Engineer: The target is a NUMOD4 domain-containing protein from Caudoviricetes, or possibly one domain of it.

Target sequence: MRGEWRVIPNYPLYEITRGGRIKQVLDGREVKPANSNGTGIRYHLESKSGRIVSVTRSMLVSWAFPEEK

Starting minibinder: QNVRAELVEEFKLFGGPNGRRVAAILSRMSDEELLETGEILFRAILKTSKSSAEMVRKRRRMRRKFEEFSRRLAAQ

Predicted starting complex, target first:
């Protein structure tokens, strides 16, 4: 299902789609990426431990949808 | 009467504009995941909520439900 949202493993405040759209669980607002020219799309997300971590969109998608190759 | 179900239901009421979605997410989790993730989400809700006597009472009620749920899991 193209529009399926899954909670991101280890980042439970956020959900993501296969296309890499990210939203906050609590208010449904889409999360904007941090600008990162030439290095891929990155996000500054709060992990389950409370730390703010810089992670790429591709890593987040792969964690939430690990069955895709 | 079920502490798990009561805890999930509280998120429908206090989960903000997306409370039904939050409750749906939590209801599918294992008991241990629910305890861990539910506390994270609850703390996040409290950060955005205005302080009031009503909110203080709701916070205490939710804390007690988390504590009871945790005790029941530990007793298994």
């Amino acid at each position: 299902m193209r529009g399926e949202w899954r909670v991101i493993p280890n980042y439970p405040l956020y959900e993501i789609t296969r296309g890499g759209r990210i939203k906050q669980v609590l208010d449904g607002r889409e999360v904007k990426p941090a600008n990162s020219n030439g290095t891929g799309i990155r996000y500054h997300l709060e992990s389950k431990s409370g730390r703010i971590v810089s992670v790429t969109r591709s890593m987040l998608v792969s964690w939430a949808f690990p069955e895709e190759k | 009467q079920n502490v798990r179900a009561e805890l999930v239901e509280e998120f429908k009421l206090f989960g903000g504009p997306n409370g039904r979605r939050v409750a749906a997410i939590l209801s599918r989790m294992s008991d241990e995941e629910l305890l861990e993730t539910g506390e994270i989400l609850f703390r996040a809700i409290l950060k955005t909520s205005k302080s009031s006597a009503e909110m203080v009472r709701k916070r205490r009620r939710m804390r007690r439900k988390f504590e009871e749920f945790s005790r029941r899991l530990a007793a298994q």

What is the site like?

Analyst: Its strands and loops present a hydrophobic patch of V7, P12, L13, V25 and L26, alongside charged residues including E15, K23, E46 and K48. All structures and binding changes here are computational predictions, not observations.

Engineer: The first step swaps binder I25, which rests against target V7, E15 and V25. What does I25G do?

Analyst: Predicted affinity is far lower, so the starting sequence remains the working design. No reliable pose emerges. Glycine probably empties a hydrophobic contact and may loosen the second helix.

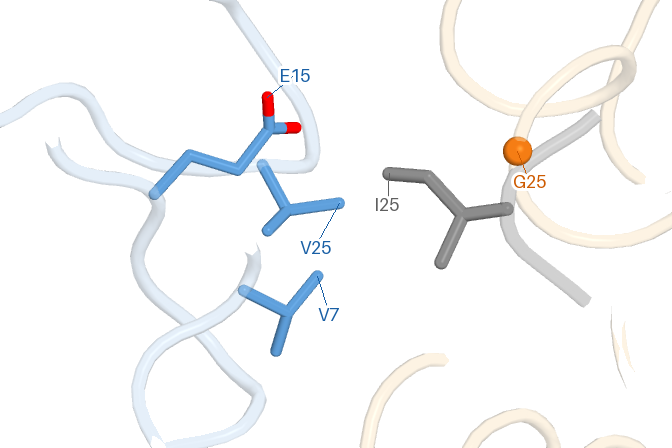
I25G near target V7, E15 and V25, with the old side chain gray, the new one orange and target residues blue. In every panel, a dashed line is a polar contact in that particular model; the description keeps to bonds found in a majority of the models.

Engineer: Binder A44 grazes target L13 and L26. What about A44T?

Analyst: It gives lower predicted affinity, and alanine stays. Threonine packs against both leucines, but its polar, beta-branched side chain may suit this helical position poorly.

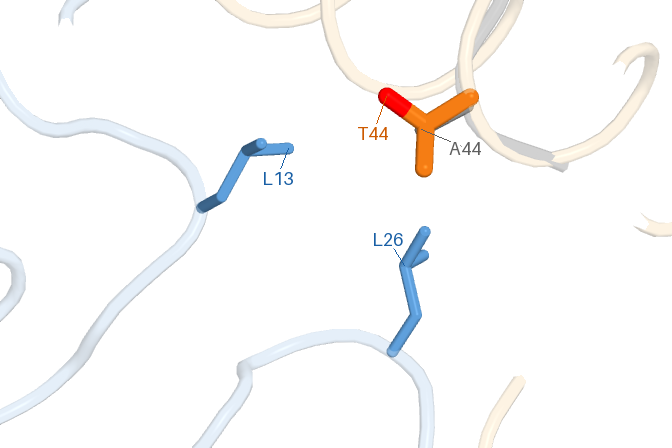
A44T beside target L13 and L26.

Engineer: And G15A, where the glycine just reaches target L26?

Analyst: Predicted affinity is higher, and A15 joins the working design. It still only brushes L26, and binder L41 loses contact with target V25, so contacts don't explain the gain. Alanine may steady the first helix.

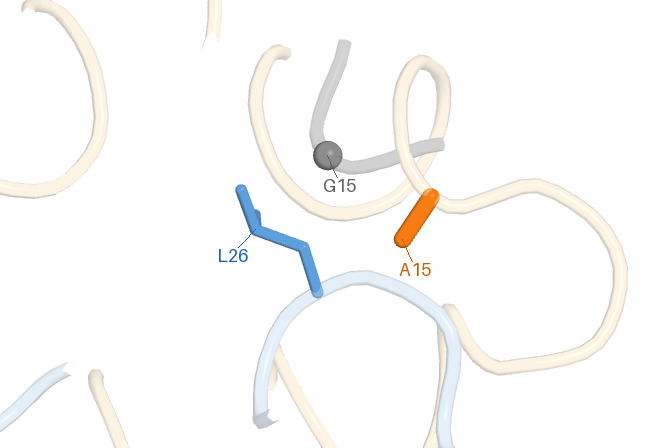
G15A beside target L26.

Engineer: Next come A15G, N18L, I40V and R43E together. On the target, A15 brushes L26, N18 hydrogen-bonds to the V25 backbone and touches D27, I40 meets P12, L13 and K48, and R43 hydrogen-bonds to the K48 backbone.

Analyst: The set is dropped, with much lower predicted affinity and no dependable pose. Losing hydrogen bonds could matter, but this step cannot separate the swaps.

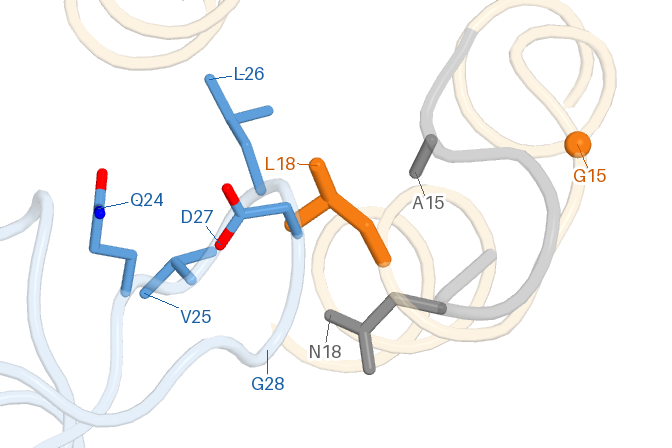
N18L and A15G laid onto the earlier pose, near target Q24 through G28.

Engineer: Binder R21 hydrogen-bonds to the backbone of target W5 and forms a salt bridge with target E15, near the target's positive K23. How does R21K fare?

Analyst: Predicted affinity is far lower, so arginine stays. The variant cannot be placed confidently. Lysine keeps the charge, suggesting that arginine's reach and multiple hydrogen-bond donors matter.

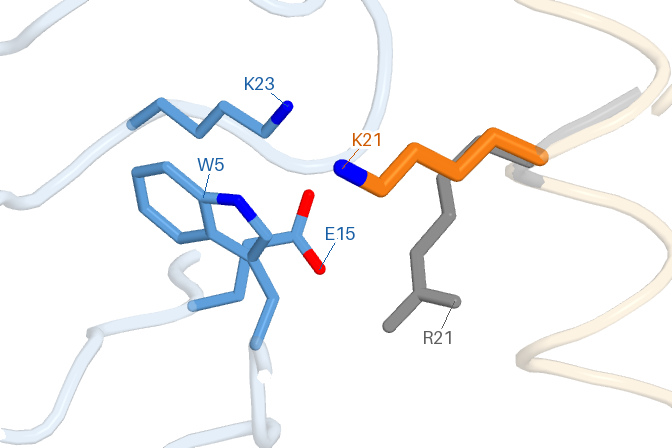
R21K with target W5, E15 and K23.

Engineer: Binder L41 leans on target L26. What happens with L41Y?

Analyst: This swap is carried forward with higher predicted affinity. Tyrosine contacts target P12, L13, V25 and L26 and hydrogen-bonds to the P12 backbone. Its ring probably fills the patch better while its hydroxyl anchors it.

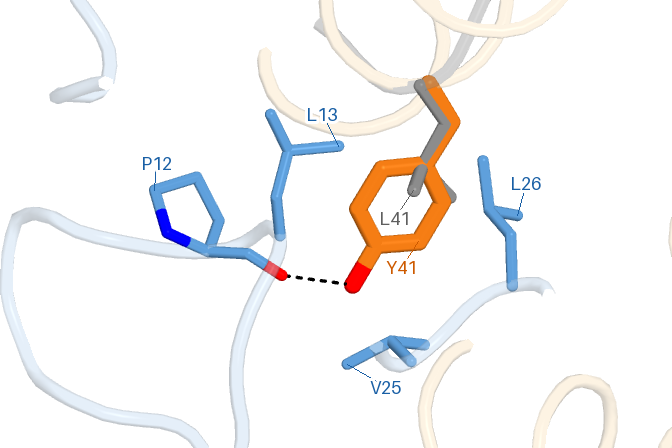
L41Y among target P12, L13, V25 and L26.

Engineer: Now E6A, A44F, I45L and F66L. A44 skims target L13 and L26, I45 skims L26, and binder E6 and F66 make no steady target contact.

Analyst: Predicted affinity is higher, and all four enter the working design. F44 lies against target L13, Q24 and L26, and L45 against L26. Wider hydrophobic coverage is a plausible cause, though no single swap can take credit.

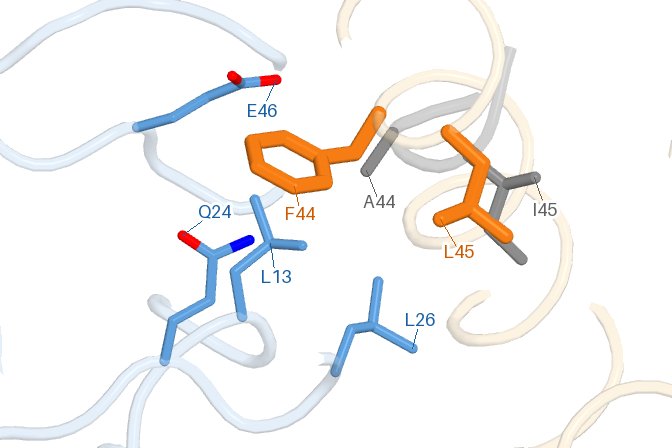
A44F and I45L with target L13, Q24, L26 and E46.

Engineer: What about F44E, R59Q, M62I and R71A? Only F44 steadily touches the target, at L13, Q24 and L26.

Analyst: Predicted affinity is about the same, and none is kept. E44 still meets both leucines, though near the like charge of target E46. The other three, on the fourth helix, remain without steady contacts.

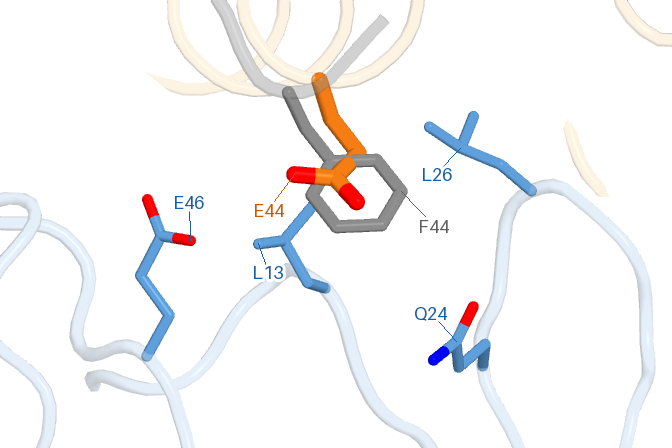
F44E with target L13, Q24, L26 and E46.

Engineer: Suppose F44M replaces that same ring.

Analyst: There is little change in predicted affinity, so F44 stays. Methionine loses target Q24 but holds L13 and L26, suggesting the Q24 contact is dispensable.

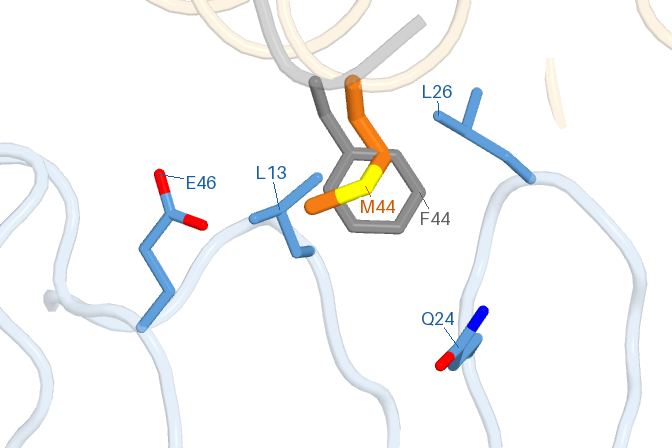
F44M near target L13, Q24, L26 and E46.

Engineer: And F44W, enlarging the ring that touches those three residues?

Analyst: Predicted affinity holds roughly level, and the swap is not adopted. Tryptophan adds target D27, while binder N18 stops packing there and moves its hydrogen bond from the target's V25 backbone to that of D27. Gains and losses may cancel.

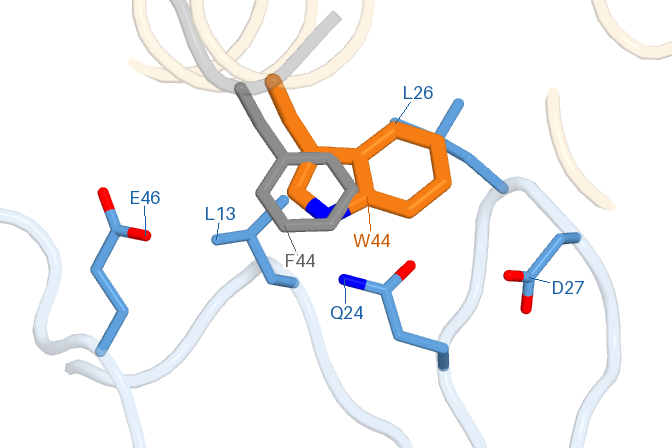
F44W with target L13, Q24, L26, D27 and E46.

Engineer: Back to binder I25, against target V7, E15 and V25. What does I25V do?

Analyst: It leaves predicted affinity essentially unchanged, and isoleucine remains. Valine gives up target E15 but keeps both target valines, apparently preserving the hydrophobic contact that glycine cannot supply.

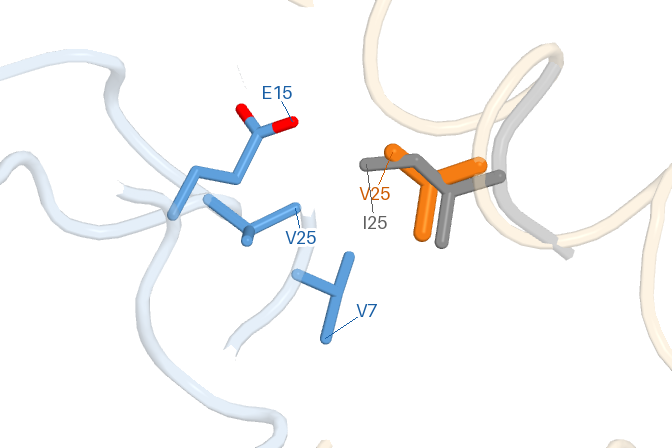
I25V beside target V7, E15 and V25.

Engineer: Binder V22 sits on target V25 and L26. How about V22M?

Analyst: Predicted affinity is much lower, so valine stays. Methionine retains only L26, binder N18 shifts its hydrogen bond to the target's L26 backbone, and binder I25 loses target E15. The longer chain probably disturbs a close fit.

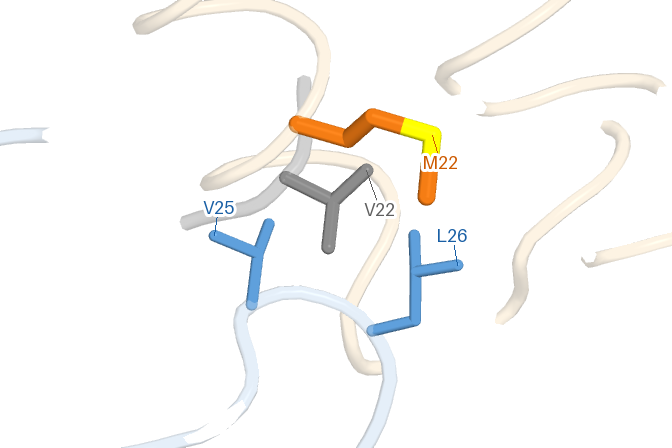
V22M against target V25 and L26.

Engineer: What does A15G do alone, given alanine's light touch on target L26?

Analyst: Far lower predicted affinity results, and alanine is retained. Glycine still grazes L26, but other contacts rearrange. Binder F11 gains target L26 and binder E36 pairs with target K48, while binder F44, L45 and K47 lose target Q24, L26 and E46, respectively. A more flexible first helix may change how the binder sits.

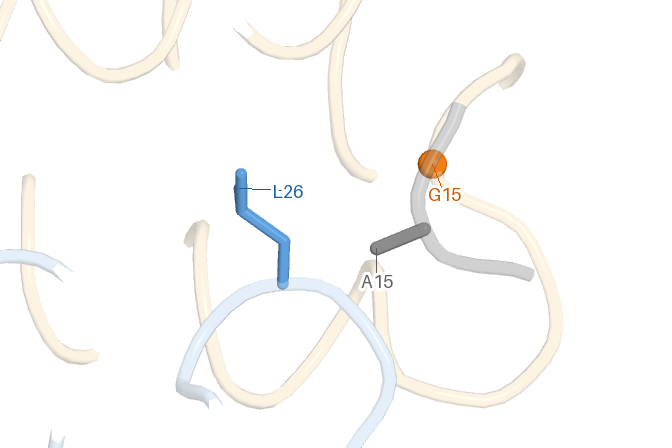
A15G beside target L26.

Engineer: Next are A15L, E36D, I40L and L45F. On the target, A15 brushes L26, E36 brushes K48, I40 meets P12, L13 and K48, and L45 rests on L26.

Analyst: Together they make predicted affinity much lower and are discarded. L15 packs against target L26 and L40 keeps isoleucine's partners, but D36 and F45 have no steady contact. Crowding around L26 is possible, though no swap is isolated.

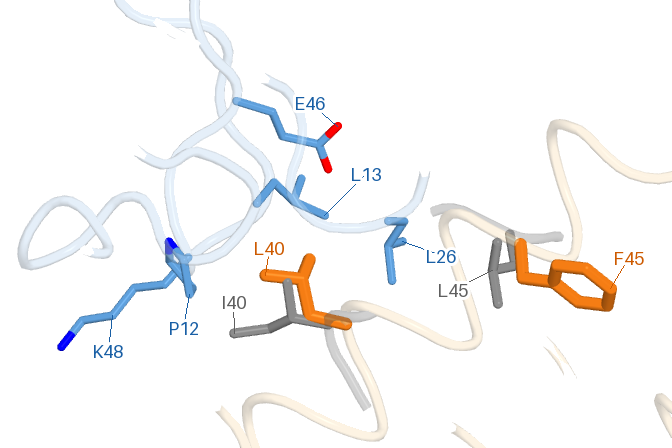
I40L and L45F with target P12, L13, L26, E46 and K48.

Engineer: And A15L, N18L, R21T and I40L? A15 and I40 start with those same contacts, N18 engages target V25 and D27, and R21 engages target W5 and E15.

Analyst: Predicted affinity is far lower, leaving the working design as it is. No trustworthy pose appears. Removing the polar contacts of N18 and R21 is a likely contributor, but the other swaps may share the blame.

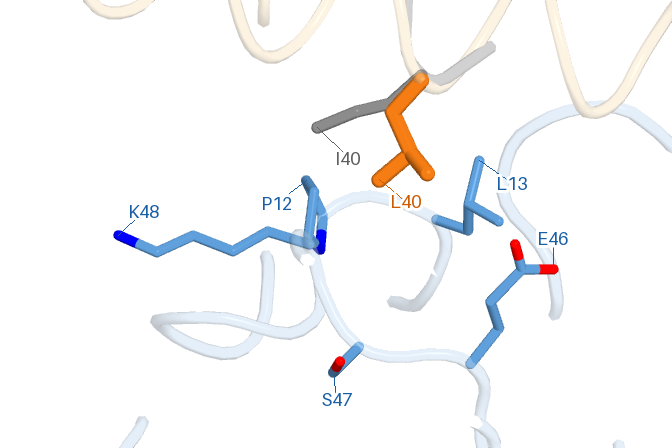
I40L near target P12, L13, E46, S47 and K48.

Engineer: What about F44E by itself, replacing the ring on target L13, Q24 and L26?

Analyst: Predicted affinity hardly moves, and F44 stays. Glutamate touches both leucines, perhaps through its methylene groups, and nearby target E46 brings no evident net penalty.

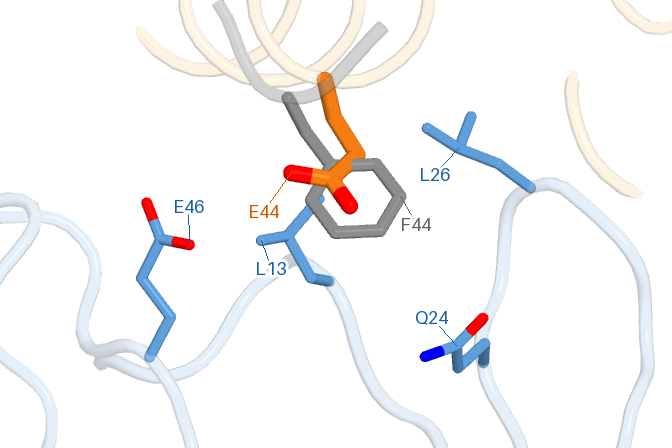
F44E beside target L13, Q24, L26 and E46.

Engineer: And F44N, starting from the same contacts?

Analyst: Again predicted affinity is similar, and the swap is not kept. Asparagine also reaches target L13 and L26. An aromatic ring seems unnecessary here, which cautions against crediting A44F alone for the earlier gain.

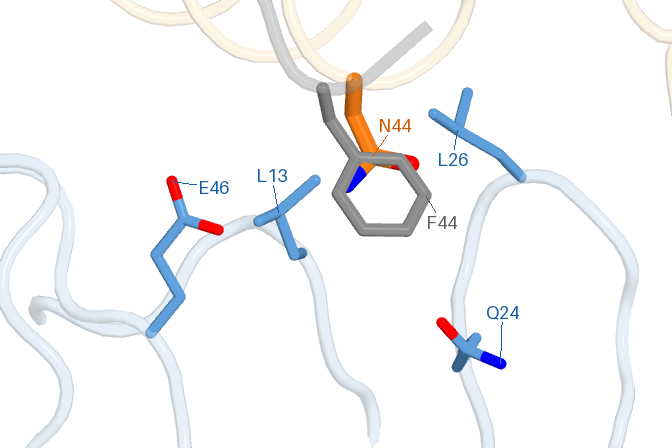
F44N beside target L13, Q24, L26 and E46.

Engineer: Binder L45 presses on target L26. What does L45P do?

Analyst: It makes predicted affinity far lower, so leucine stays. The bound arrangement becomes uncertain. Proline lacks a backbone hydrogen-bond donor and probably distorts the third helix, which carries much of the interface.

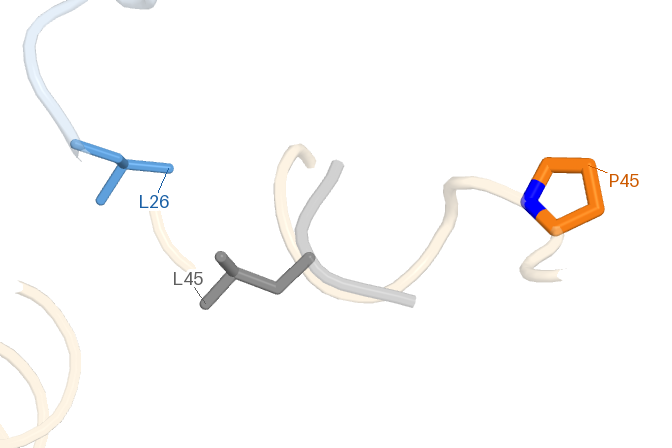
L45P laid onto the earlier pose, near target L26.

Engineer: Which design comes out best overall?

Analyst: The one carrying E6A, G15A, L41Y, A44F, I45L and F66L. Its predicted affinity is far higher than the starting design's, and its interface is confidently modelled.

Final sequence: QNVRAALVEEFKLFAGPNGRRVAAILSRMSDEELLETGEIYFRFLLKTSKSSAEMVRKRRRMRRKLEEFSRRLAAQ

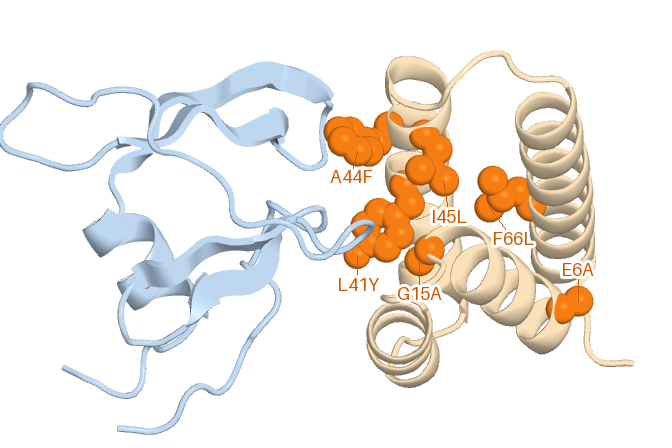
The final complex, with the target pale blue, the binder pale orange and side chains that differ from the start as orange spheres.

Engineer: So what does this target want from a binder?

Analyst: The predictions favor well-fitted hydrophobic side chains on the patch around target L13, V25 and L26, supported by precise polar contacts. On the binder, that means arginine at 21, compact valine at 22, isoleucine or valine at 25, and tyrosine at 41, with alanine at 15 probably supporting its helix. Binder N18, I40, R43 and L45 also carry contacts, as does K47 through a salt bridge with target E46, though their side chains' individual worth is unresolved. Position 44 accepts varied chemistry, although threonine fares worse than alanine.

The predictions argue against glycine at 15 or 25, lysine at 21, methionine at 22 and proline at 45.